Client: How does a nanobody grip a site made mostly of greasy helix surface, with few polar groups to aim at?

Consultant: Largely by matching shapes and shielding nonpolar side chains from water, without burying polar groups that lack partners. The structures and every gain, loss or tie we discuss are computational estimates, not measurements.

Client: The target is Protein S100-G-like from Acipenseroidei, possibly one domain of it: MSGLQPLEKNLLEIIALFNRYAKKEGHTKTLSKREASELISKELPNFMGKCDPKNVPDLDGDGEMTFEEFTVMILTVANAFNEMINSY

The starting nanobody is: DVQLVESGGGVVQPGGSLRLSCVASGYIFNANIVGWYRQAPGKEREKVAHIFGNILRLYADSAKGRFTISRDESKNTVYLQMNSLRPEDTAAYYCRAQDLLKLKDYWGQGTLVTVSS

Predicted complex (target, then binder):
Amino acid sequence: MSGLQPLEKNLLEIIALFNRYAKKEGHTKTLSKREASELISKELPNFMGKCDPKNVPDLDGDGEMTFEEFTVMILTVANAFNEMINSY
Amino acid sequence: DVQLVESGGGVVQPGGSLRLSCVASGYIFNANIVGWYRQAPGKEREKVAHIFGNILRLYADSAKGRFTISRDESKNTVYLQMNSLRPEDTAAYYCRAQDLLKLKDYWGQGTLVTVSS
Repeated sequence: MSGLQPLEKNLLEIIALFNRYAKKEGHTKTLSKREASELISKELPNFMGKCDPKNVPDLDGDGEMTFEEFTVMILTVANAFNEMINSY
Repeated sequence: DVQLVESGGGVVQPGGSLRLSCVASGYIFNANIVGWYRQAPGKEREKVAHIFGNILRLYADSAKGRFTISRDESKNTVYLQMNSLRPEDTAAYYCRAQDLLKLKDYWGQGTLVTVSS
């Protein structure tokens, strides 16, 4: 219950967040481009700004983003911030 | 695809100011990392300033306190306000945009800044 460490809580929140958006337009465990753009726009506005569905990454799958692809996107953004900060 | 066009360069006296603009023909969202680089004759290209979303602005030591990077999302434009210009700021200034969603990197053609008496 309250024995979770901060990183564990953060992981569970990321999982919950993904699944909340993935269920809005259906019964899949993936995000459509519309769901992904909505998630980015509402949950990452200061990092990513408003996202048009057309700008969601081409995931080799014609518009669907799995949880794995979502985590790669999030970490790619975090890595880019970290690298830029450390280069100054 | 994104195309970047810089403008606002010119000749100015020491102590003067210039504002550079970088206009994107595609989109520039806060998600992109946008930066200004410069290259003086015979020198390597160096970072000047970066803006990362609405969160973070970074400046090279040579720019701190004199230059300000900013973004106007409504115009798809990033600015570099350069105050208290010195002769050593003379260089070609380049805009760079990094699209983290599409993993693409774009450079402008550059705008020349000359600071001289």

Numbering runs sequentially along each chain, without an antibody scheme. What does Tyr27Leu/Ala31Ile/Phe52Pro do?

Consultant: In the binder's CDR1, Tyr27 has no lasting contact and Ala31 meets target Met48; in CDR2, Phe52 meets target Phe81. The variant ranks better and becomes the current lead. Pro52 keeps that contact, Ile31 loses its partner, Leu27 grazes target Asn55, and binder Ile33 gains target Met84. A smaller residue at 52 may let the surfaces settle together, but no swap is isolated.

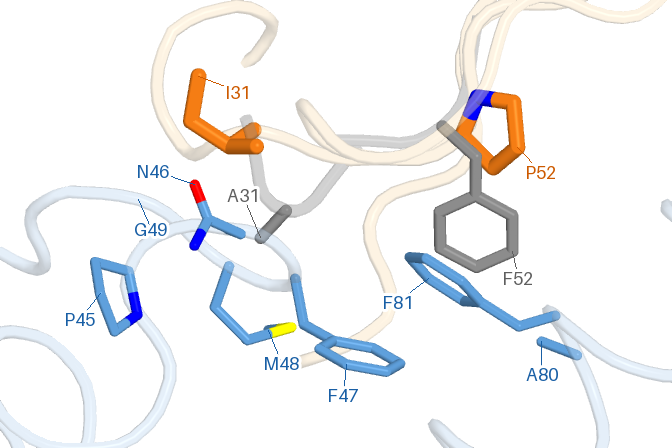
Phe52Pro and Ala31Ile near target Met48 and Phe81, with old side chains gray, new ones orange and target residues blue. In every panel, a dashed line is a polar contact in that particular model; a bond that most other predictions lack is treated as absent in the text.

Client: And Ile31Phe/His50Gln/Leu101Val?

Consultant: Ile31 lacks a steady partner. CDR2's His50 lies against target Met84 and hydrogen-bonds to Tyr88, while CDR3's Leu101 reaches target Ile40, Met48, Pro57 and Met73. Computed binding drops sharply. No reliable arrangement emerges, so disturbing two well-connected residues is only a plausible explanation.

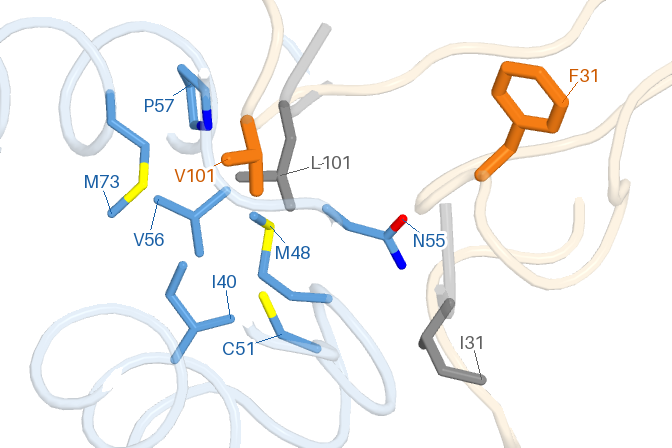
Leu101Val and Ile31Phe near target Met48, Pro57 and Met73.

Client: What about Asn30Tyr/Leu103Gln?

Consultant: Asn30 skims the target around Met48 and Lys50, and Leu103 skims its Thr76. The ranking hardly moves, so the lead stays. Tyr30 meets target Gly49 and Gln103 remains peripheral, while binder Ile55 loses target Phe81. Both positions seem tolerant.

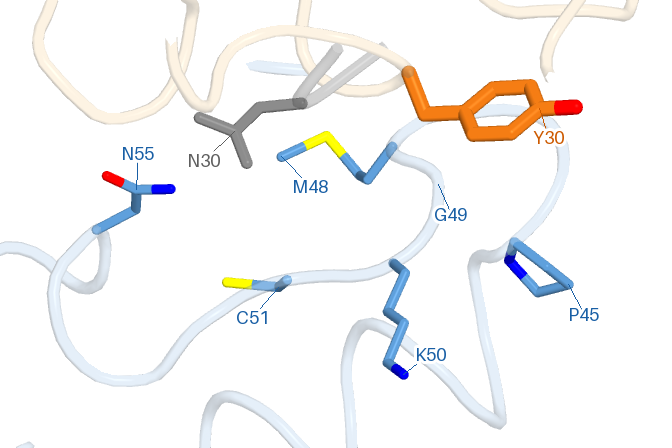
Asn30Tyr beside target Met48, Gly49 and Lys50.

Client: How does Pro52Tyr/Leu101Phe/Lys102Ser fare?

Consultant: Pro52 rests on target Phe81, Leu101 in the patch around Met73, and Lys102 on Asn55. The variant is predicted to bind far worse. Tyr52 hydrogen-bonds to the target's Val77 backbone and Phe101 stays in the patch, but Ser102 loses contact and binder Ile33 leaves target Ala80 and Phe81. The rings may displace their neighbors.

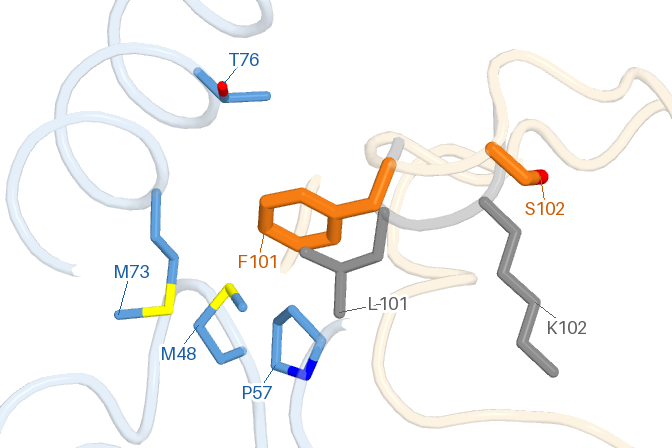
Leu101Phe and Lys102Ser near target Met48 and Met73, with the old binder overlaid on the new pose.

Client: What happens with Gly53Ser/Leu58Pro?

Consultant: In CDR2, Gly53 brushes target Asn46, Phe47 and Phe81, and Leu58 covers Met84, Ile85 and Tyr88. This ranks far worse, with no dependable docking. Proline could distort the strand, or serine could restrict the turn.

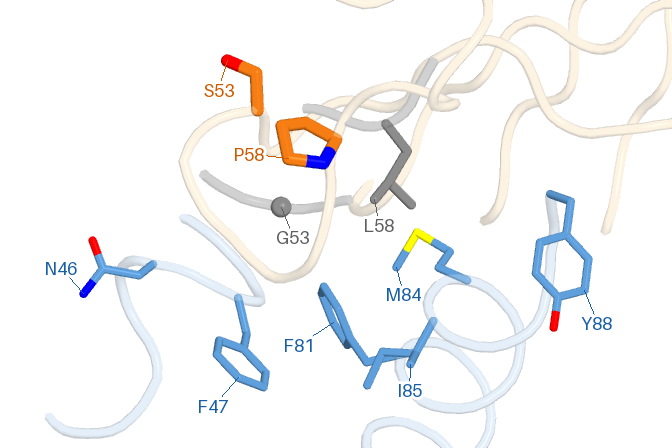
Leu58Pro and Gly53Ser near target Phe47, Met84 and Tyr88.

Client: And Ile31Gly/Leu58Lys?

Consultant: Ile31 has no stable contact, whereas Leu58 covers that nonpolar helix end. By the model, binding is much less likely. The placement is uncertain; a charge may suit that surface poorly, though glycine could also loosen CDR1.

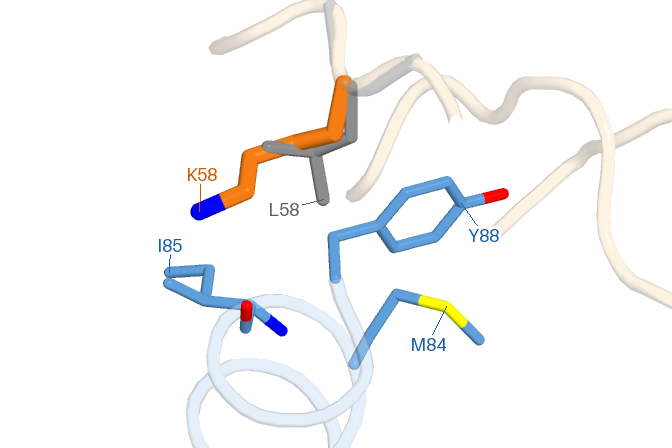
Leu58Lys near target Met84, Ile85 and Tyr88, with the variant overlaid on the earlier pose.

Client: What of Pro52Leu/Leu100Ile?

Consultant: Pro52 touches target Phe81, and CDR3's Leu100 touches Val77, Ala80 and Phe81. Computed binding goes up, making this the current lead. Leu52 spans target Phe81, Met84 and Ile85, while Ile100 sits on Thr76 and Ala80. Binder Asn32 and Leu101 gain target Val77, though Ile33 and Ile55 each lose a partner. Leucine's reach along the helix probably helps, but the swaps share the credit.

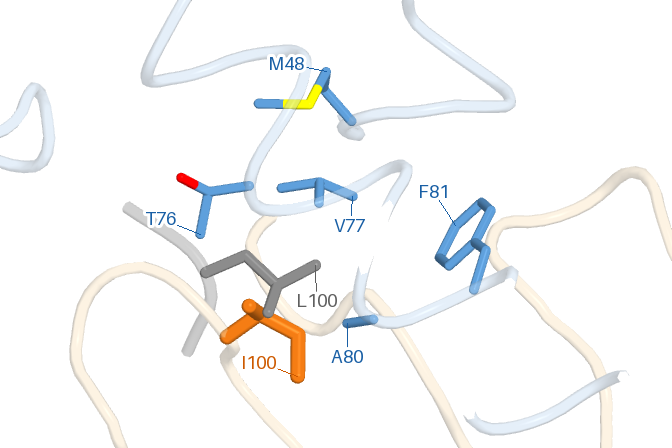
Leu100Ile beside target Thr76, Val77 and Ala80.

Client: From there, Phe29Tyr/Leu52Phe?

Consultant: CDR1's Phe29 grazes target Met48, and Leu52 spans Phe81, Met84 and Ile85. The pair ranks far worse. Tyr29 finds target Asp52, but binder Phe52 retains only Phe81, and neighboring contacts with target Thr76, Val77 and Ala80 disappear. A rigid ring may fit this helix face poorly.

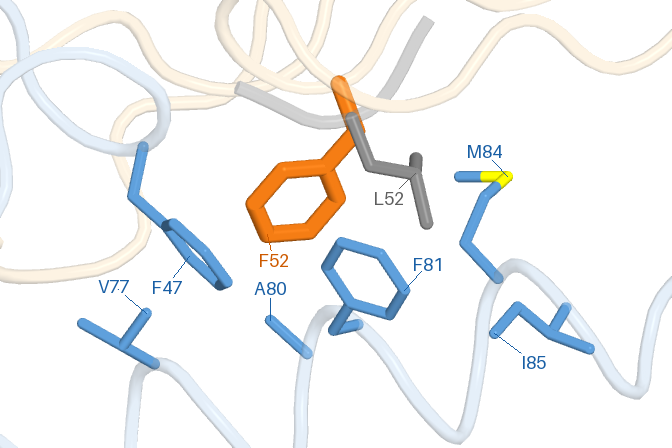
Leu52Phe near target Phe81, Met84 and Ile85.

Client: And Phe29Tyr/Tyr59Arg?

Consultant: Phe29 and Tyr59 only brush target Met48 and Tyr88, respectively. Predicted binding is about level, and the lead stands. Tyr29 meets target Lys50 and Asp52, CDR1 gains hydrogen bonds to the target backbone, and Arg59 stays marginal. Tyr29 being tolerated points to Leu52Phe as the previous step's problem.

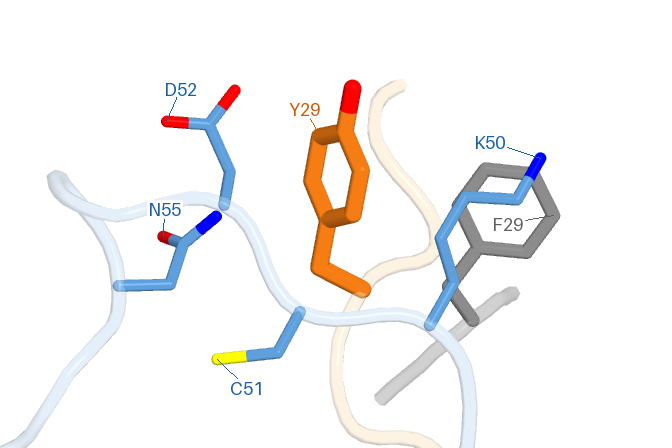
Phe29Tyr beside target Lys50 and Asp52.

Client: What about Phe29Tyr/Ile33Val?

Consultant: Phe29 skims target Met48; CDR1's Ile33 contacts Ala80 and Phe81. The result is effectively a tie, so neither swap is kept. Tyr29 again meets target Lys50 and Asp52, while Val33 keeps only Phe81. Slight shortening here seems affordable.

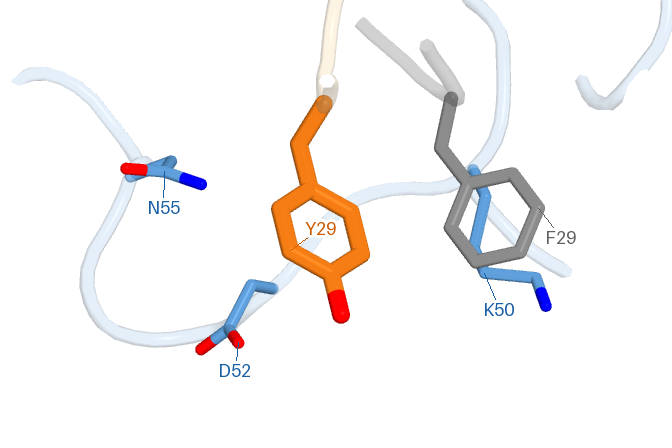
Phe29Tyr near target Lys50, Asp52 and Asn55.

Client: How about Phe29Gln/His50Trp/Ile55Met?

Consultant: Phe29 is peripheral, His50 hydrogen-bonds to target Tyr88, and CDR2's Ile55 lies against Asn46 and Phe47. Computed binding falls steeply. Gln29 stays peripheral and Met55 loses target Phe47. Trp50 bonds to the target's Met84 backbone, but it and binder Lys47 and Ala49 all lose Tyr88. The larger ring probably disrupts that anchorage.

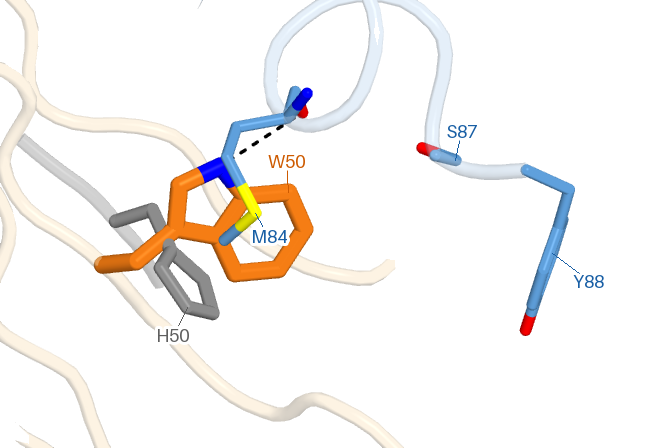
His50Trp near target Met84, Ser87 and Tyr88.

Client: And Phe29Asn/Asn32Met/Lys102His?

Consultant: Phe29 brushes target Met48, Asn32 meets Val77, and Lys102 meets Asn55. This ranks about the same, leaving the lead unchanged. Met32 adds target Met48, while Asn29 and His102 make only glancing contact. Small gains and losses may cancel.

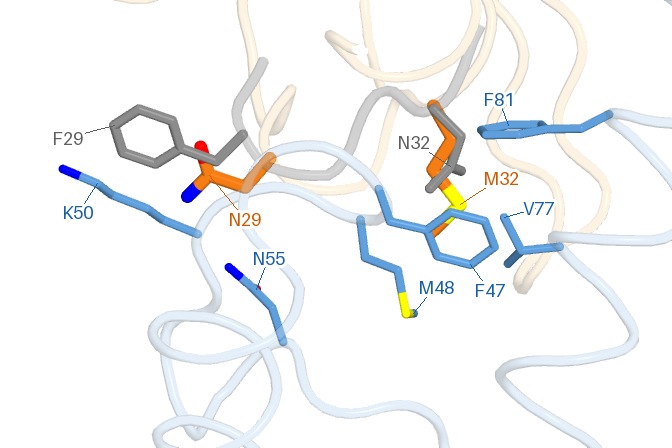
Asn32Met and Phe29Asn near target Met48, Lys50 and Val77.

Client: What does Leu52Phe/Asn54Asp/Ile55Leu do?

Consultant: Leu52 spans the target helix, Asn54 hydrogen-bonds to target Asn46, including backbone to backbone, and Ile55 meets Asn46 and Phe47. The variant is predicted to bind much worse. Phe52 loses target Ile85, Asp54 loses the bonds, and Leu55 loses Phe47. Both of these CDR2 footholds appear weakened, so the blame can't be divided.

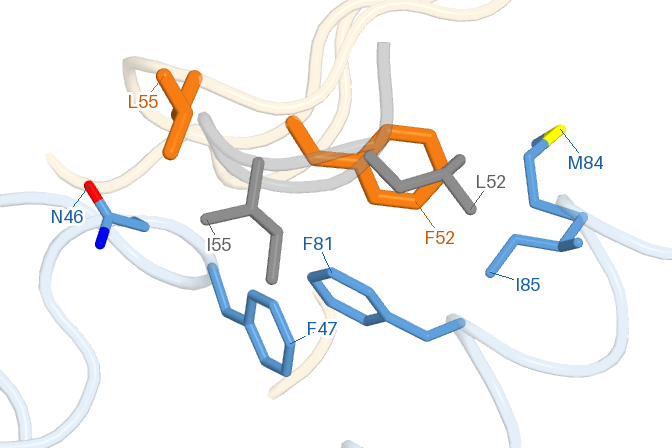
Leu52Phe and Ile55Leu near target Asn46, Phe47 and Ile85.

Client: And Leu56Asp/Leu101Tyr?

Consultant: CDR2's Leu56 rests on target Ile85, and Leu101 on Pro57, Met73, Thr76 and Val77. The ranking falls a long way. Asp56 makes no lasting contact, and Tyr101 keeps only Pro57 and Met73. Carboxylate is a poor partner for isoleucine, and tyrosine may be the wrong shape for its patch.

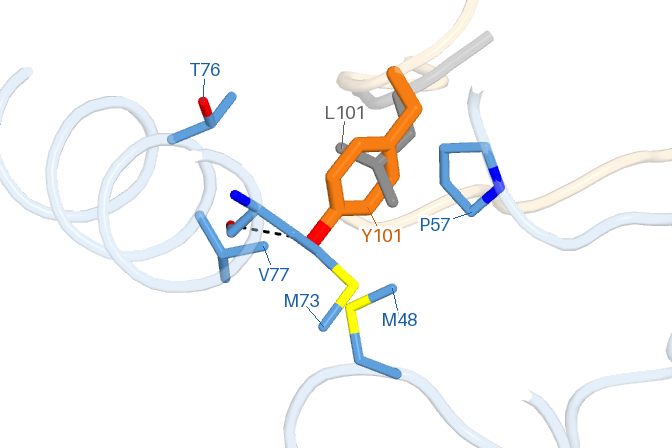
Leu101Tyr near target Pro57, Met73 and Val77.

Client: What about Gly53Leu/Ile100Leu/Leu101Met?

Consultant: Gly53 skims target Asn46, Phe47 and Phe81; Ile100 meets Thr76 and Ala80; Leu101 runs from Pro57 to Val77. Computed binding goes down. Leu53 gains firmer contact with target Asn46, Phe47 and Met48, Leu100 trades Thr76 for Val77, and Met101 trades Thr76 and Val77 for Met48. The contacts don't clearly explain the loss.

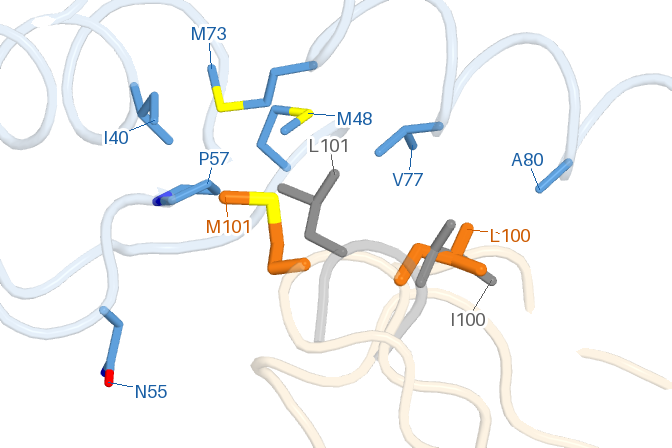
Leu101Met and Ile100Leu near target Met48, Met73 and Ala80.

Client: How does Phe29Gln/Leu52Ile/Gly53Phe fare?

Consultant: Phe29 and Gly53 touch lightly, while Leu52 covers target Phe81, Met84 and Ile85. The model makes binding far less likely. Gln29 stays marginal and Ile52 loses Ile85. Phe53 reaches target Phe47, Val77 and Phe81, while binder Asn32 and Ile33 lose their former partners, suggesting that it crowds them out.

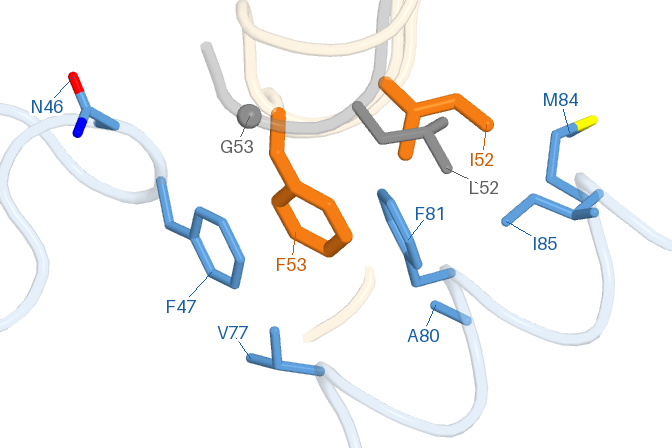
Gly53Phe and Leu52Ile near target Phe47, Val77 and Phe81.

Client: And Phe29Ile/Asn30Asp/Leu58Met?

Consultant: Phe29 and Asn30 graze the target around Met48; Leu58 covers its Met84, Ile85 and Tyr88. This ranks worse. Ile29 remains glancing and Asp30 meets target Asn55, but Met58 loses Met84. That lost cover may matter, as may the new charge.

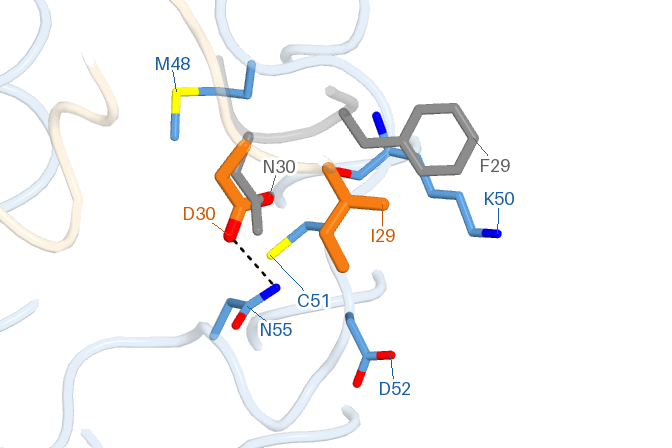
Asn30Asp and Phe29Ile near target Lys50, Asp52 and Asn55.

Client: What of Leu52Asn/Ile55Leu?

Consultant: Leu52 lies on target Phe81, Met84 and Ile85, and Ile55 on Asn46 and Phe47. Predicted binding is far poorer, and the complex has no trustworthy geometry. An amide on that greasy face is a likely cost, though Leu55 may contribute.

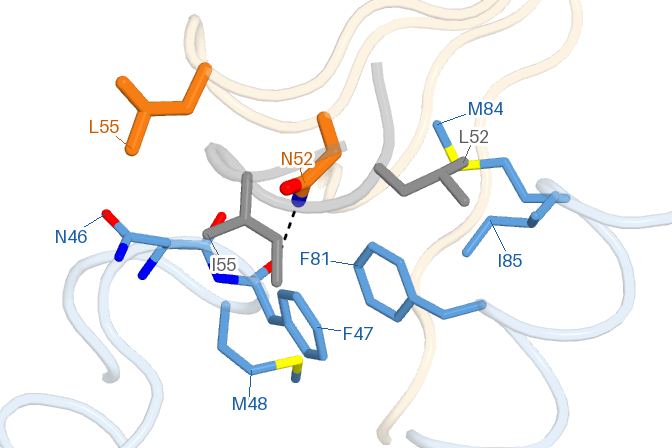
Leu52Asn and Ile55Leu near target Phe47, Phe81 and Met84.

Client: And Gly53Asp/Leu101Thr?

Consultant: Gly53 brushes target Asn46, Phe47 and Phe81, and Leu101 covers Pro57, Met73, Thr76 and Val77. The pair is predicted to bind worse. Asp53 hydrogen-bonds to the target's Gly49 backbone, but Thr101 merely skims its patch. The new bond apparently cannot repay the lost nonpolar contact.

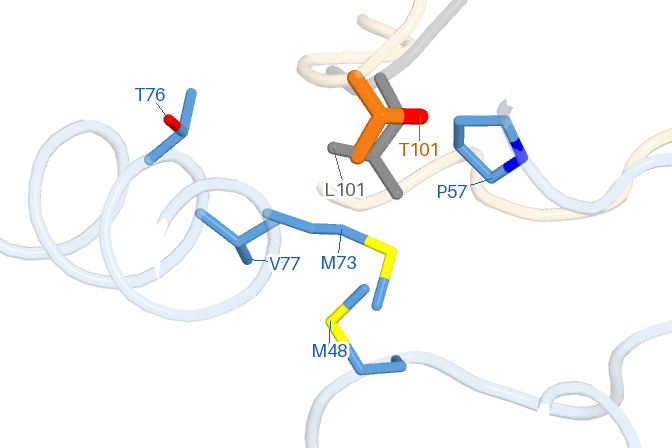
Leu101Thr near target Pro57, Met73 and Val77.

Client: Which design comes out best overall?

Consultant: The lead from the Pro52Leu/Leu100Ile step, which is Tyr27Leu/Ala31Ile/Phe52Leu/Leu100Ile relative to the start. It ranks better than the starting nanobody, and its predicted interface is moderately confident. Its sequence is: DVQLVESGGGVVQPGGSLRLSCVASGLIFNINIVGWYRQAPGKEREKVAHILGNILRLYADSAKGRFTISRDESKNTVYLQMNSLRPEDTAAYYCRAQDILKLKDYWGQGTLVTVSS

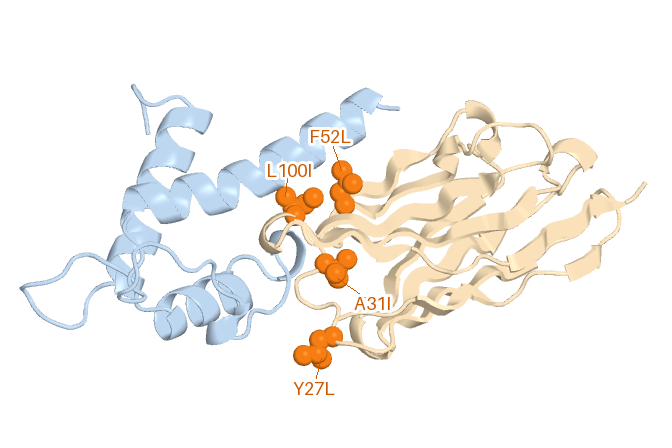
The whole final complex, with the target pale blue, the binder pale orange and side chains that differ from the start as orange spheres.

Client: So what does this target want from a binder?

Consultant: The predictions favor aliphatic side chains along its helix face. Binder Leu52, Leu56 and Leu58 cover the stretch from target Phe81 to Tyr88, helped by isoleucine or valine at 33. Binder Ile100 and Leu101 cover target Thr76, Val77, Ala80 and the Pro57 and Met73 patch. Hydrogen bonds flank this core: binder His50 holds target Tyr88, and binder Asn54 holds target Asn46, with Ile55 packed alongside. Binder positions 29, 59 and 103 look more forgiving.

The predictions argue against aromatic rings at binder 52 or 101, polar or charged groups at 52, 56, 58 or 101, and replacing His50 or Gly53. Since the swaps come in groups, these are patterns, not isolated effects. Across them, a new contact or hydrogen bond is seldom worth disturbing the existing fit.